Side-chain edits to an antibody Fv modelled against a Clostridium DUF6547 family protein

The target was a DUF6547 family protein from Clostridium.

Target sequence: MEKGLLYYKEFIDKLVDMSKSCTDANNIKNGSYPKVAVYQNMNAILEKLSQEERQVLSDSIQSCYSSAVFDVLSYLEWLSCCRNMQISIDGEILSSSTFEGFSDDFIGRSNDWEWPK

Starting Fv, numbered sequentially along each chain: VH: EVQLVESGAEVKKPGASVKVSCKASGYTYTVYRIHWVRQAPGQRLEWMGWIYMRHPFPKYSQKFQDRVTITRDTSASTAYMELSSLRSEDTAIYYCARRKEKKGKTIKASEKMALEYWGQGTLVTVSS VL: QSALTQPASVSGSPGQSITISCTGTSSDIGKSKSISWFQQHPGKAPKLMLYDVSKRASGVSSRFSGSKSGNTASLTISGLQAEDEADYYCSSVNEKMEQVFGGGTKLTVL

Here is the predicted structure of the unmutated complex.
Amino acid sequence: MEKGLLYYKEFIDKLVDMSKSCTDANNIKNGSYPKVAVYQNMNAILEKLSQEERQVLSDSIQSCYSSAVFDVLSYLEWLSCCRNMQISIDGEILSSSTFEGFSDDFIGRSNDWEWPK
Amino acid sequence: EVQLVESGAEVKKPGASVKVSCKASGYTYTVYRIHWVRQAPGQRLEWMGWIYMRHPFPKYSQKFQDRVTITRDTSASTAYMELSSLRSEDTAIYYCARRKEKKGKTIKASEKMALEYWGQGTLVTVSS
Amino acid sequence: QSALTQPASVSGSPGQSITISCTGTSSDIGKSKSISWFQQHPGKAPKLMLYDVSKRASGVSSRFSGSKSGNTASLTISGLQAEDEADYYCSSVNEKMEQVFGGGTKLTVL
Repeated sequence: MEKGLLYYKEFIDKLVDMSKSCTDANNIKNGSYPKVAVYQNMNAILEKLSQEERQVLSDSIQSCYSSAVFDVLSYLEWLSCCRNMQISIDGEILSSSTFEGFSDDFIGRSNDWEWPK
Repeated sequence: EVQLVESGAEVKKPGASVKVSCKASGYTYTVYRIHWVRQAPGQRLEWMGWIYMRHPFPKYSQKFQDRVTITRDTSASTAYMELSSLRSEDTAIYYCARRKEKKGKTIKASEKMALEYWGQGTLVTVSS
Repeated sequence: QSALTQPASVSGSPGQSITISCTGTSSDIGKSKSISWFQQHPGKAPKLMLYDVSKRASGVSSRFSGSKSGNTASLTISGLQAEDEADYYCSSVNEKMEQVFGGGTKLTVL
């Protein structure tokens, strides 16, 4: 596998992992932020909610977090398409045109889509 | 071959809501967006938004974001567009559309942005 | 918000060539490579004719060609035939990855 293709797959898969790790979503789900003044009002709100209600909010926040990563990738995709932007890692240009492109590959890998062999 | 089949024509009164469905079939690539585009009589095509069939968060055009809700039922391969607080100017044909399907080992990013597949259109008439 | 500008109508005789223009901003046309053209007959859904400025969709006659210069994209139809009489729409994908459509051009074949 050429390095540009390997690095592209790693780039997308790392961003998928990052997009799924939202601290705010976890704090909301678990019912509390750290017990410090800056979070006093949020913690007071969370105390009023059921676990089911916290789960609904947590899912919404996690979705927004993942969507922000998607939005950045969508802009990079337009730059790659229309302004000839290239990304390189260690001097190797990422093979971003081989599959479905930044945004669709991110969504596919975020779900149960496997990289073509 | 990719096919998009929409629900039947609707007649609504001002202030009501309408929900149009779009069932997709015949595709090999499962990570795709369904776009919604409308066309009022004598007017241009207007993009309303999209949703991925396998991702729960839609995107909306600024013009419609207050009144449109786009959803999907992944198991039924069906997307939905619901427009609320209908006005007479919402009388239009509502289309669903999808990008080109990959035919080879690669697809250029610019090629996949082209809307190749369209539903037959759903006429929504809003009158008093 | 932004829209692409097309002439309201054009006409030509069978066998002639005609060109339909599509003008927009640098963001919508000049810098974009994702420019498409659609043909729409009355009562029918739009049909993709050209994409990527100049590439023909599957099954589209070589009589249809496209080009871009500056902020203007062009559709040229050579060897006009009666069935070419339709509405034609251009579109682009802007920096926000949104579809932007032209107002449409009615082509009459006389």

All structures and effects on binding were computed predictions, not measurements.

Round 1 made heavy-chain p.Tyr29Phe + p.Val31Ser + p.Arg33Tyr + p.His55Phe. In CDR-H1, Tyr29 had touched target Glu100 and Trp113, Val31 had touched target Ile107, Gly108 and Trp113, and Arg33 had hydrogen-bonded to target Ser103. His55 in CDR-H2 had rested on target Ile107. By the model's reckoning, the variant bound more weakly than the starting design, which remained the running best. Tyr33 reached target Phe70 and Asp104, and Phe55 kept the histidine's contact, but Phe29 and Ser31 disengaged. Heavy-chain Trp50 and Tyr52 also left target Phe70, suggesting that the new ring at position 33 competed with them.

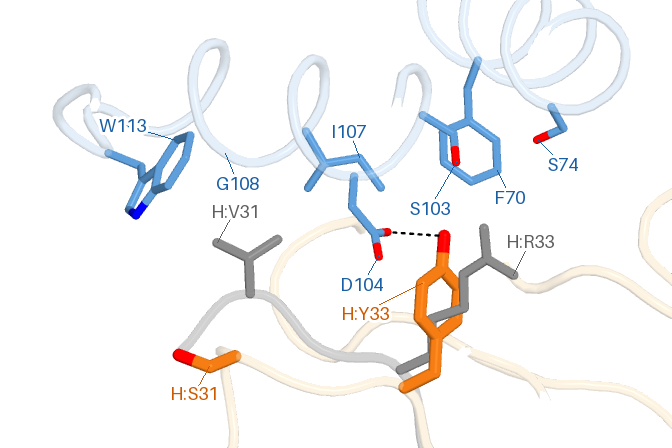
Heavy-chain p.Arg33Tyr + p.Val31Ser near target Phe70, Asp104 and Trp113, with old side chains gray, new ones orange and target residues blue. Here and below, any dashes link polar atoms that lie close in one sampled model; the text counts only contacts that most of the models share.

Round 2 combined heavy-chain p.Tyr29Phe + p.Arg33Leu + p.Lys59Arg with light-chain p.Asn94Glu. Besides the CDR-H1 contacts above, this involved Lys59 in CDR-H2, which had lain against target Phe70 and paired with target Asp71, and Asn94 in CDR-L3, whose backbone had hydrogen-bonded to target Trp78. Carrying these edits, the Fv was predicted to bind far more weakly than the running best. Arg59 kept only the salt bridge, Phe29 and Leu33 held no stable contact, and Glu94 merely grazed the tryptophan. These losses probably added up.

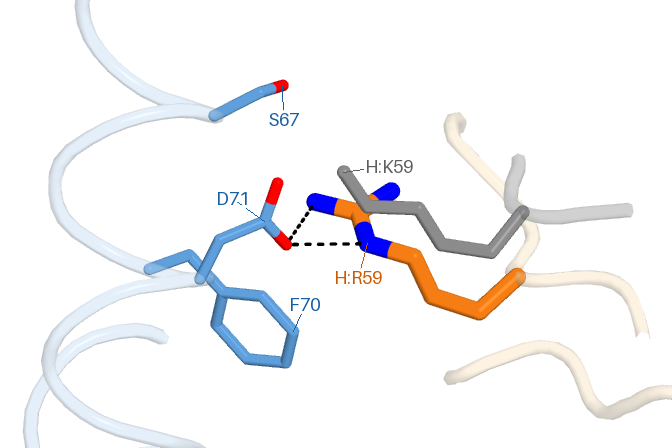
Heavy-chain p.Lys59Arg near target Ser67, Phe70 and Asp71.

Round 3 made heavy-chain p.Arg33Asn + p.Tyr52Phe + p.Thr106Val and light-chain p.Asn94His. Tyr52 in CDR-H2 had contacted target Phe70, Asp104 and Ile107, hydrogen-bonding to the aspartate, and Thr106 in CDR-H3 had touched target Thr98. Our calculations indicated that the edits disfavored complex formation relative to the running best. Phe52, lacking a hydroxyl, lost the hydrogen bond and also left target Phe70. Asn33 disengaged, while Val106 and His94 made only marginal contact. The loss of polar anchors was a plausible cause.

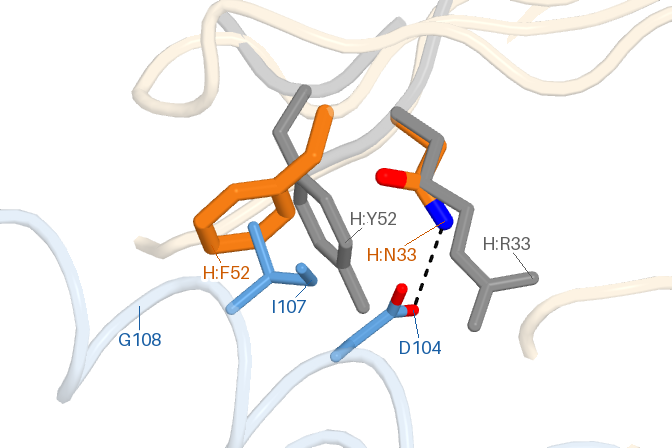
Heavy-chain p.Tyr52Phe + p.Arg33Asn near target Asp104, Ile107 and Gly108, with the old binder overlaid on the new pose.

Round 4 tested heavy-chain p.Tyr52Lys alone, replacing the tyrosine that spanned target Phe70, Asp104 and Ile107. Under this variant, interaction with the target was predicted to be less favorable than for the running best. Lys52 formed a salt bridge with target Asp104 and still touched target Ile107, but gave up target Phe70, and CDR-H1 lost some packing. A complementary charge apparently could not replace a ring that offered both a broad surface and a hydrogen bond.

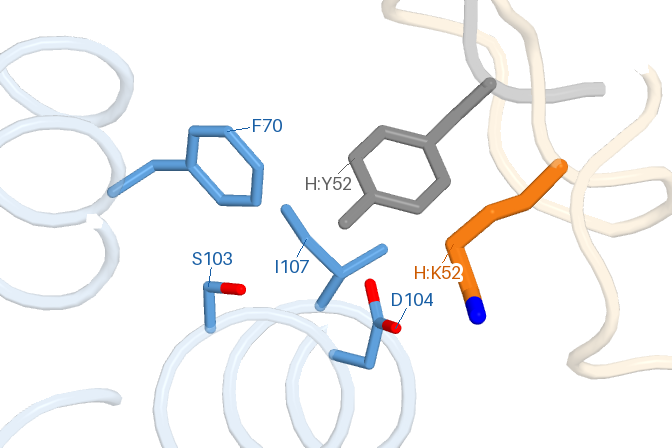
Heavy-chain p.Tyr52Lys near target Phe70, Asp104 and Ile107.

Round 5 made heavy-chain p.Tyr29Leu + p.Tyr52Ser + p.Lys112His and light-chain p.Val93Lys. Alongside the two interface tyrosines, Lys112 in CDR-H3 had formed salt bridges with target Glu77 and Asp104 and hydrogen-bonded to the target Glu100 backbone. Val93 in CDR-L3 had bonded to target Trp78 through its backbone. The model rated the variant a far weaker binder than the running best. Lys93 preserved the backbone bond, but Leu29, Ser52 and His112 retained little or no contact, and the pose shifted. Histidine, shorter and mostly uncharged, was probably a poor substitute for lysine in this acidic patch.

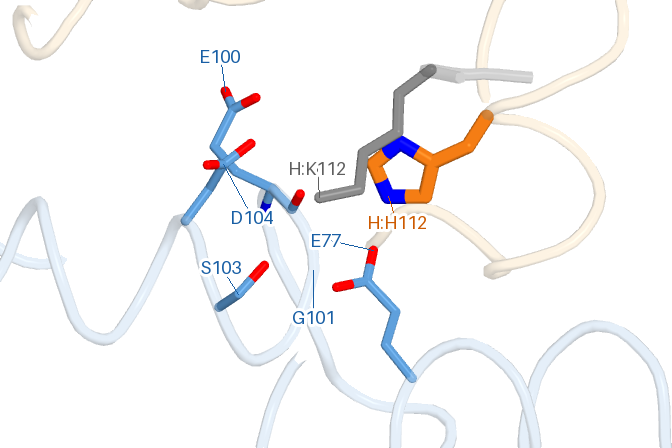
Heavy-chain p.Lys112His near target Glu77, Glu100 and Asp104.

Round 6 tested heavy-chain p.Ala109Met, at a CDR-H3 alanine that had only brushed target Glu77 and Cys81. Carrying this edit, the Fv was predicted to bind more strongly, and it became the running best. Met109 settled against target Glu77, Trp78 and Cys81. Its long, flexible, nonpolar side chain probably filled space along this helix that alanine had left empty, outweighing some packing lost elsewhere.

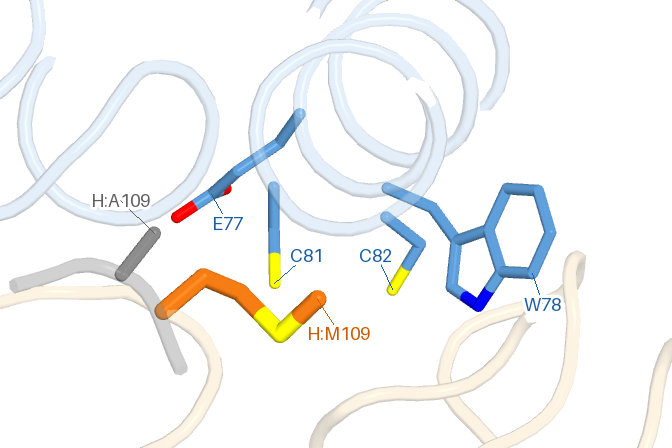
Heavy-chain p.Ala109Met near target Glu77, Trp78 and Cys81.

Round 7 combined heavy-chain p.Tyr29Phe + p.Arg99Pro with light-chain p.Lys31Glu + p.Lys33Asp. Arg99 in CDR-H3 had paired with target Glu100 and Asp104, the former also touched by Tyr29. In CDR-L1, Lys31 had lain against target Trp78 and the like-charged Arg83, and Lys33 had contacted target Cys81 and Cys82. Our calculations indicated that the edits strongly disfavored complex formation relative to the running best. Glu31 gained a salt bridge with target Arg83, but Phe29 and Pro99 disengaged and Asp33 kept only a faint contact. Any benefit from relieving the repulsion was presumably overwhelmed.

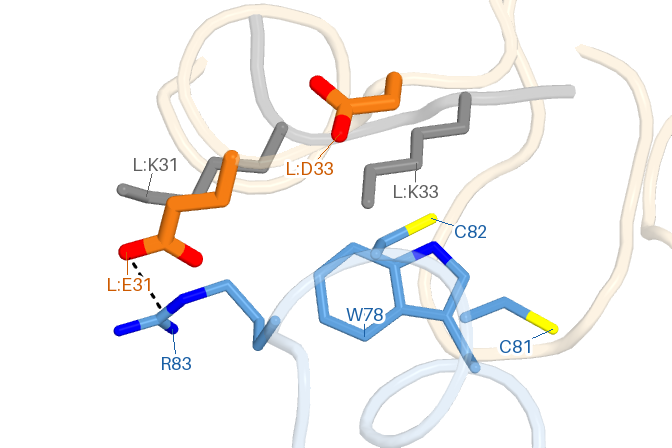
Light-chain p.Lys31Glu + p.Lys33Asp near target Trp78, Cys81, Cys82 and Arg83.

Round 8 tested light-chain p.Asn94Asp, where the asparagine by now only skimmed target Trp78. Under this variant, interaction with the target was predicted to be essentially unaffected, and the running best was retained. Asp94 was equally peripheral, which probably explained why a similarly sized but charged residue was tolerated.

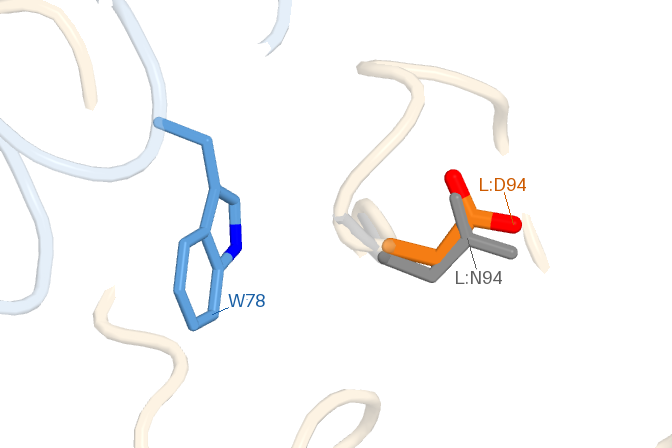
Light-chain p.Asn94Asp near target Trp78.

Round 9 made heavy-chain p.Tyr52His + p.Phe57Leu and light-chain p.Ser32Asp + p.Asn94Tyr. Tyr52 had held target Phe70, Asp104 and Ile107, and Phe57 in CDR-H2 had touched target Ser67. Ser32 in CDR-L1 and Asn94 had both grazed target Trp78. By the model's reckoning, the variant bound far more weakly than the running best. His52 and Leu57 nevertheless kept their predecessors' contacts, Asp32 met target Cys82, and Tyr94 remained peripheral. Although heavy-chain Val31 left target Ile107 and Gly108, the contacts did not explain so large a decline.

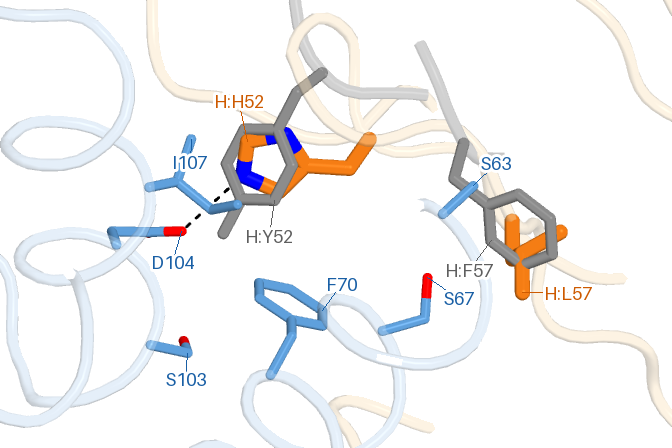
Heavy-chain p.Tyr52His + p.Phe57Leu near target Ser67, Phe70, Asp104 and Ile107.

Round 10 made heavy-chain p.Val31Ile + p.Pro56Gly + p.Thr106Lys + p.Ile107Val. Val31 had touched target Asp104, Ile107 and Gly108, while Pro56 in CDR-H2 had no stable contact. In CDR-H3, Thr106 had touched target Ser97 and Thr98, and heavy-chain Ile107 had touched target Glu100 and shared a backbone hydrogen bond with target Ser97. With these edits, the Fv was expected to be a stronger binder, and it became the running best. Ile31 traded target Ile107 for Trp113. Val107 kept the backbone bond and nestled against target Ser97, Phe99 and Glu100, whereas Gly56 and Lys106 made little or no contact. A closer fit to the target loop may have helped, but no edit was isolated.

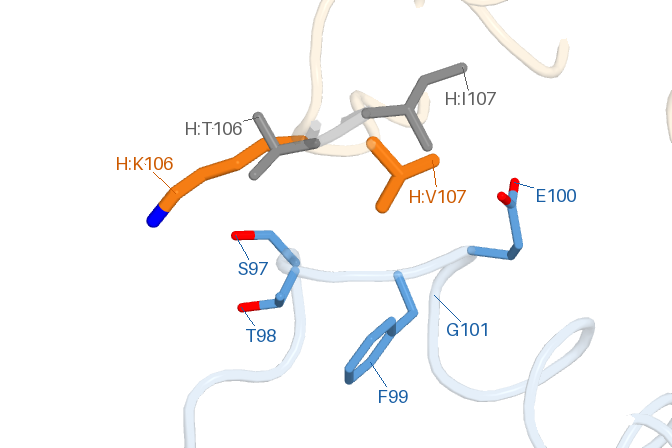
Heavy-chain p.Ile107Val + p.Thr106Lys beside the target loop from Ser97 to Gly101.

Round 11 combined heavy-chain p.Ile31Leu + p.Arg33Glu with light-chain p.Ser27Asn + p.Lys31Asn. Ile31 had touched target Asp104, Gly108 and Trp113, and Arg33 had bonded to target Ser103 and Asp104. In CDR-L1, Ser27 had touched target Trp78, and Lys31 target Arg83. Our calculations indicated that the edits strongly disfavored complex formation relative to the running best. Both asparagines kept those contacts, but Leu31 lost its packing and Glu33 placed a negative charge beside target Asp104. That repulsion may have driven the accompanying shift in pose, in which heavy-chain Trp50 and Tyr52 left target Phe70.

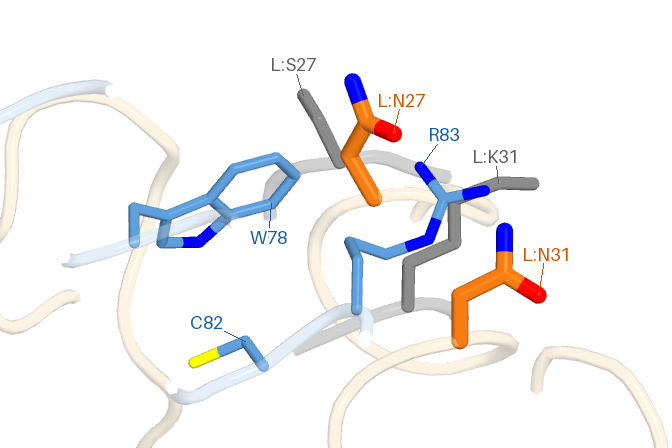
Light-chain p.Lys31Asn + p.Ser27Asn near target Trp78, Cys82 and Arg83.

Round 12 made heavy-chain p.Ile31His + p.Trp50Val + p.Lys59His + p.Val107His. Trp50 in CDR-H2 and Lys59 had both lain against target Phe70, with the lysine also bonding to target Ser67 and Asp71. Ile31 and Val107 had held the contacts formed in round 10. Under this variant, interaction was predicted to be far less favorable than for the running best. His107 gained a hydrogen bond to target Glu77, but His31 retained only target Trp113, and Val50 and His59 disengaged. The shorter side chains probably could not reach the helix bearing target Phe70.

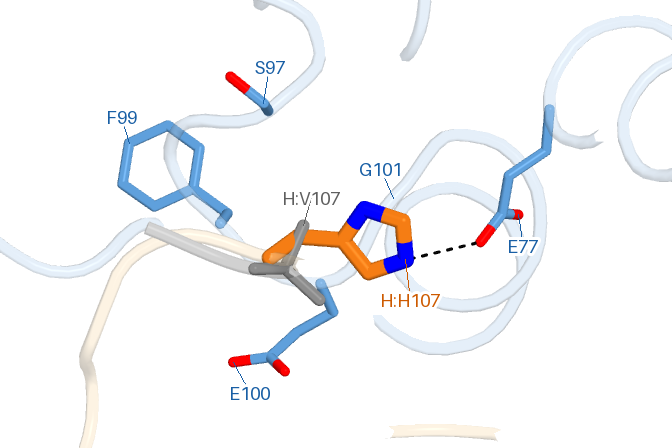
Heavy-chain p.Val107His near target Glu77, Ser97, Glu100 and Gly101.

Round 13 made heavy-chain p.Arg54Asn + p.Lys102Ser. Arg54 in CDR-H2 had brushed target Asn111, while Lys102 in CDR-H3 had paired with target Glu100 and hydrogen-bonded to the target Phe99 backbone. The model rated the variant a weaker binder than the running best. Asn54 gained a backbone hydrogen bond to target Asn111, and Ser102 hydrogen-bonded to target Glu100. These neutral bonds apparently did not make up for the lost salt bridge and reduced CDR-H3 packing.

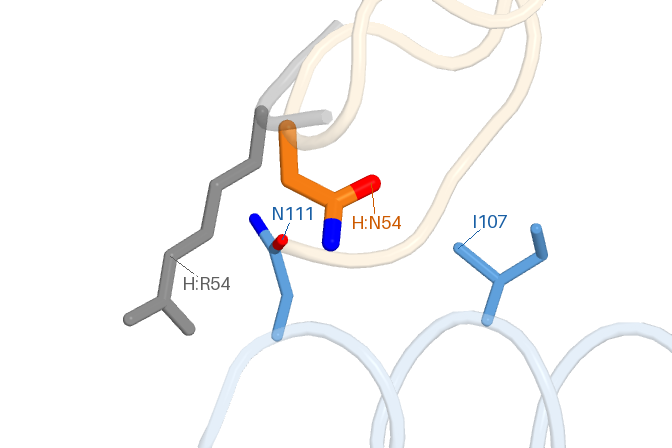
Heavy-chain p.Arg54Asn near target Ile107 and Asn111.

Round 14 paired heavy-chain p.Arg33Leu with light-chain p.Lys31Arg. Arg33 had bonded to target Ser103 and Asp104, and Lys31 had sat against target Arg83. Carrying these edits, the Fv was predicted to bind far more weakly than the running best. Leu33 made no stable contact, Arg31 preserved the like-charge pairing, and heavy-chain Lys59 left target Ser67 and Phe70. Leucine probably suited the polar site poorly, although the light-chain edit could also have contributed.

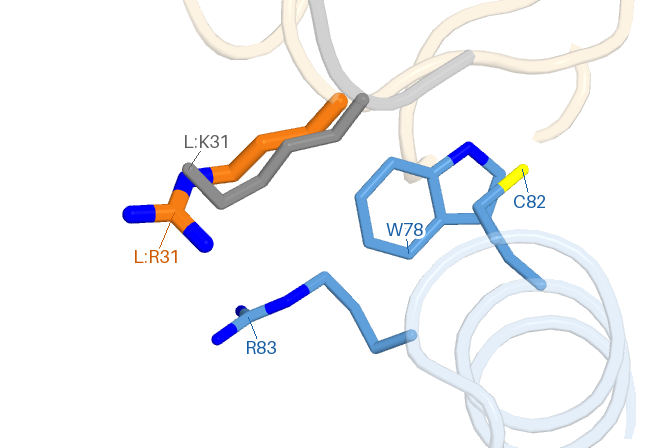
Light-chain p.Lys31Arg near target Trp78, Cys82 and Arg83.

Round 15 made heavy-chain p.Trp50Ile + p.Tyr52Ser + p.His55Gln + p.Lys102Asn. Trp50 and Tyr52 had covered target Phe70, His55 had touched target Ile107 and Asn111, and Lys102 had paired with target Glu100. Our calculations indicated that the edits strongly disfavored complex formation relative to the running best. Ile50 and Ser52 largely disengaged, Gln55 kept only target Ile107, and Asn102 bonded to the target loop's backbone without a salt bridge. Heavy-chain Phe57 also left target Phe70 and Ile107, suggesting that the CDR-H2 aromatic residues supported one another.

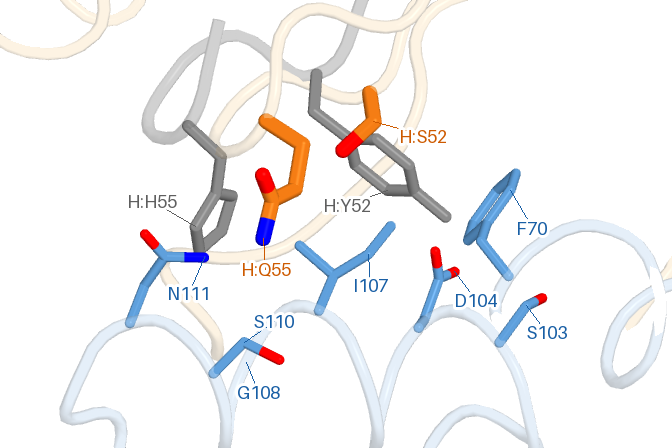
Heavy-chain p.Tyr52Ser + p.His55Gln near target Phe70, Asp104, Ile107 and Asn111.

Round 16 made heavy-chain p.Ile31Phe + p.Arg33Lys. Ile31 had contacted target Asp104, Gly108 and Trp113, and Arg33 had bonded to target Ser103 and Asp104. Under this variant, interaction was predicted to be more favorable, and it became the running best. Phe31 kept the isoleucine's contacts and added target Glu100, whereas Lys33 only grazed target Asp104, so the arginine's bonds were not indispensable. The broad ring probably covered this patch better while lysine maintained a nearby positive charge, though their contributions were not separated.

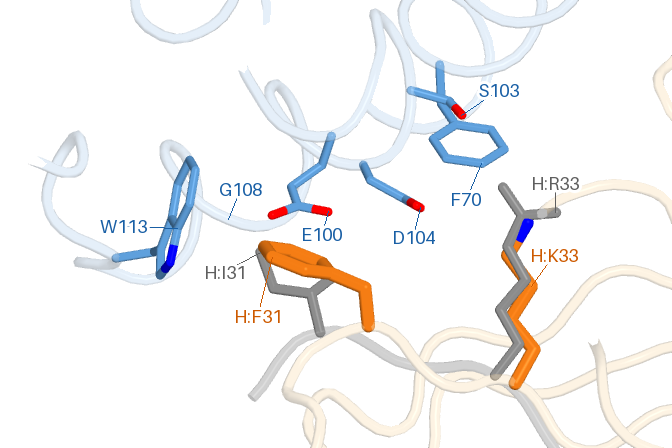
Heavy-chain p.Ile31Phe + p.Arg33Lys near target Glu100, Asp104, Gly108 and Trp113.

This variant was the best overall, with a confidently modelled interface and far stronger predicted binding than the starting design. It carried heavy-chain p.Val31Phe + p.Arg33Lys + p.Pro56Gly + p.Thr106Lys + p.Ile107Val + p.Ala109Met and an unchanged light chain.

Final Fv: VH: EVQLVESGAEVKKPGASVKVSCKASGYTYTFYKIHWVRQAPGQRLEWMGWIYMRHGFPKYSQKFQDRVTITRDTSASTAYMELSSLRSEDTAIYYCARRKEKKGKKVKMSEKMALEYWGQGTLVTVSS VL: QSALTQPASVSGSPGQSITISCTGTSSDIGKSKSISWFQQHPGKAPKLMLYDVSKRASGVSSRFSGSKSGNTASLTISGLQAEDEADYYCSSVNEKMEQVFGGGTKLTVL

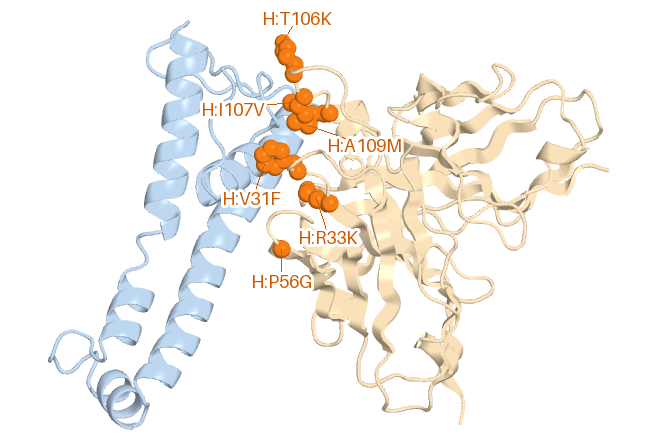
The final complex, with the target pale blue, the binder pale orange and side chains that differ from the start shown as orange spheres.

The predictions favored aromatic heavy-chain Trp50, Tyr52 and Phe57 around target Phe70, with the tyrosine hydrogen-bonding to target Asp104. They favored long, positive side chains facing the target's acidic residues: heavy-chain Lys59 at Asp71, Lys102 at Glu100, and Lys112 at Glu77 and Asp104. The best design also placed nonpolar heavy-chain residues against the target, with Phe31 at Gly108 and Trp113, a compact Val107 along the Ser97 loop, and Met109 at Glu77 and Cys81. Heavy-chain Tyr29 hydrogen-bonded to target Glu100, and the light chain surrounded target Trp78, tolerating asparagine or aspartate at position 94. Only the benefit of Met109 and the preference for tyrosine over lysine at heavy-chain 52 were isolated by single edits. Subject to that limit, the predictions argued against shrinking the CDR-H2 aromatics, neutralizing the interface lysines of the heavy chain, or placing an acidic or uncharged residue at heavy-chain position 33.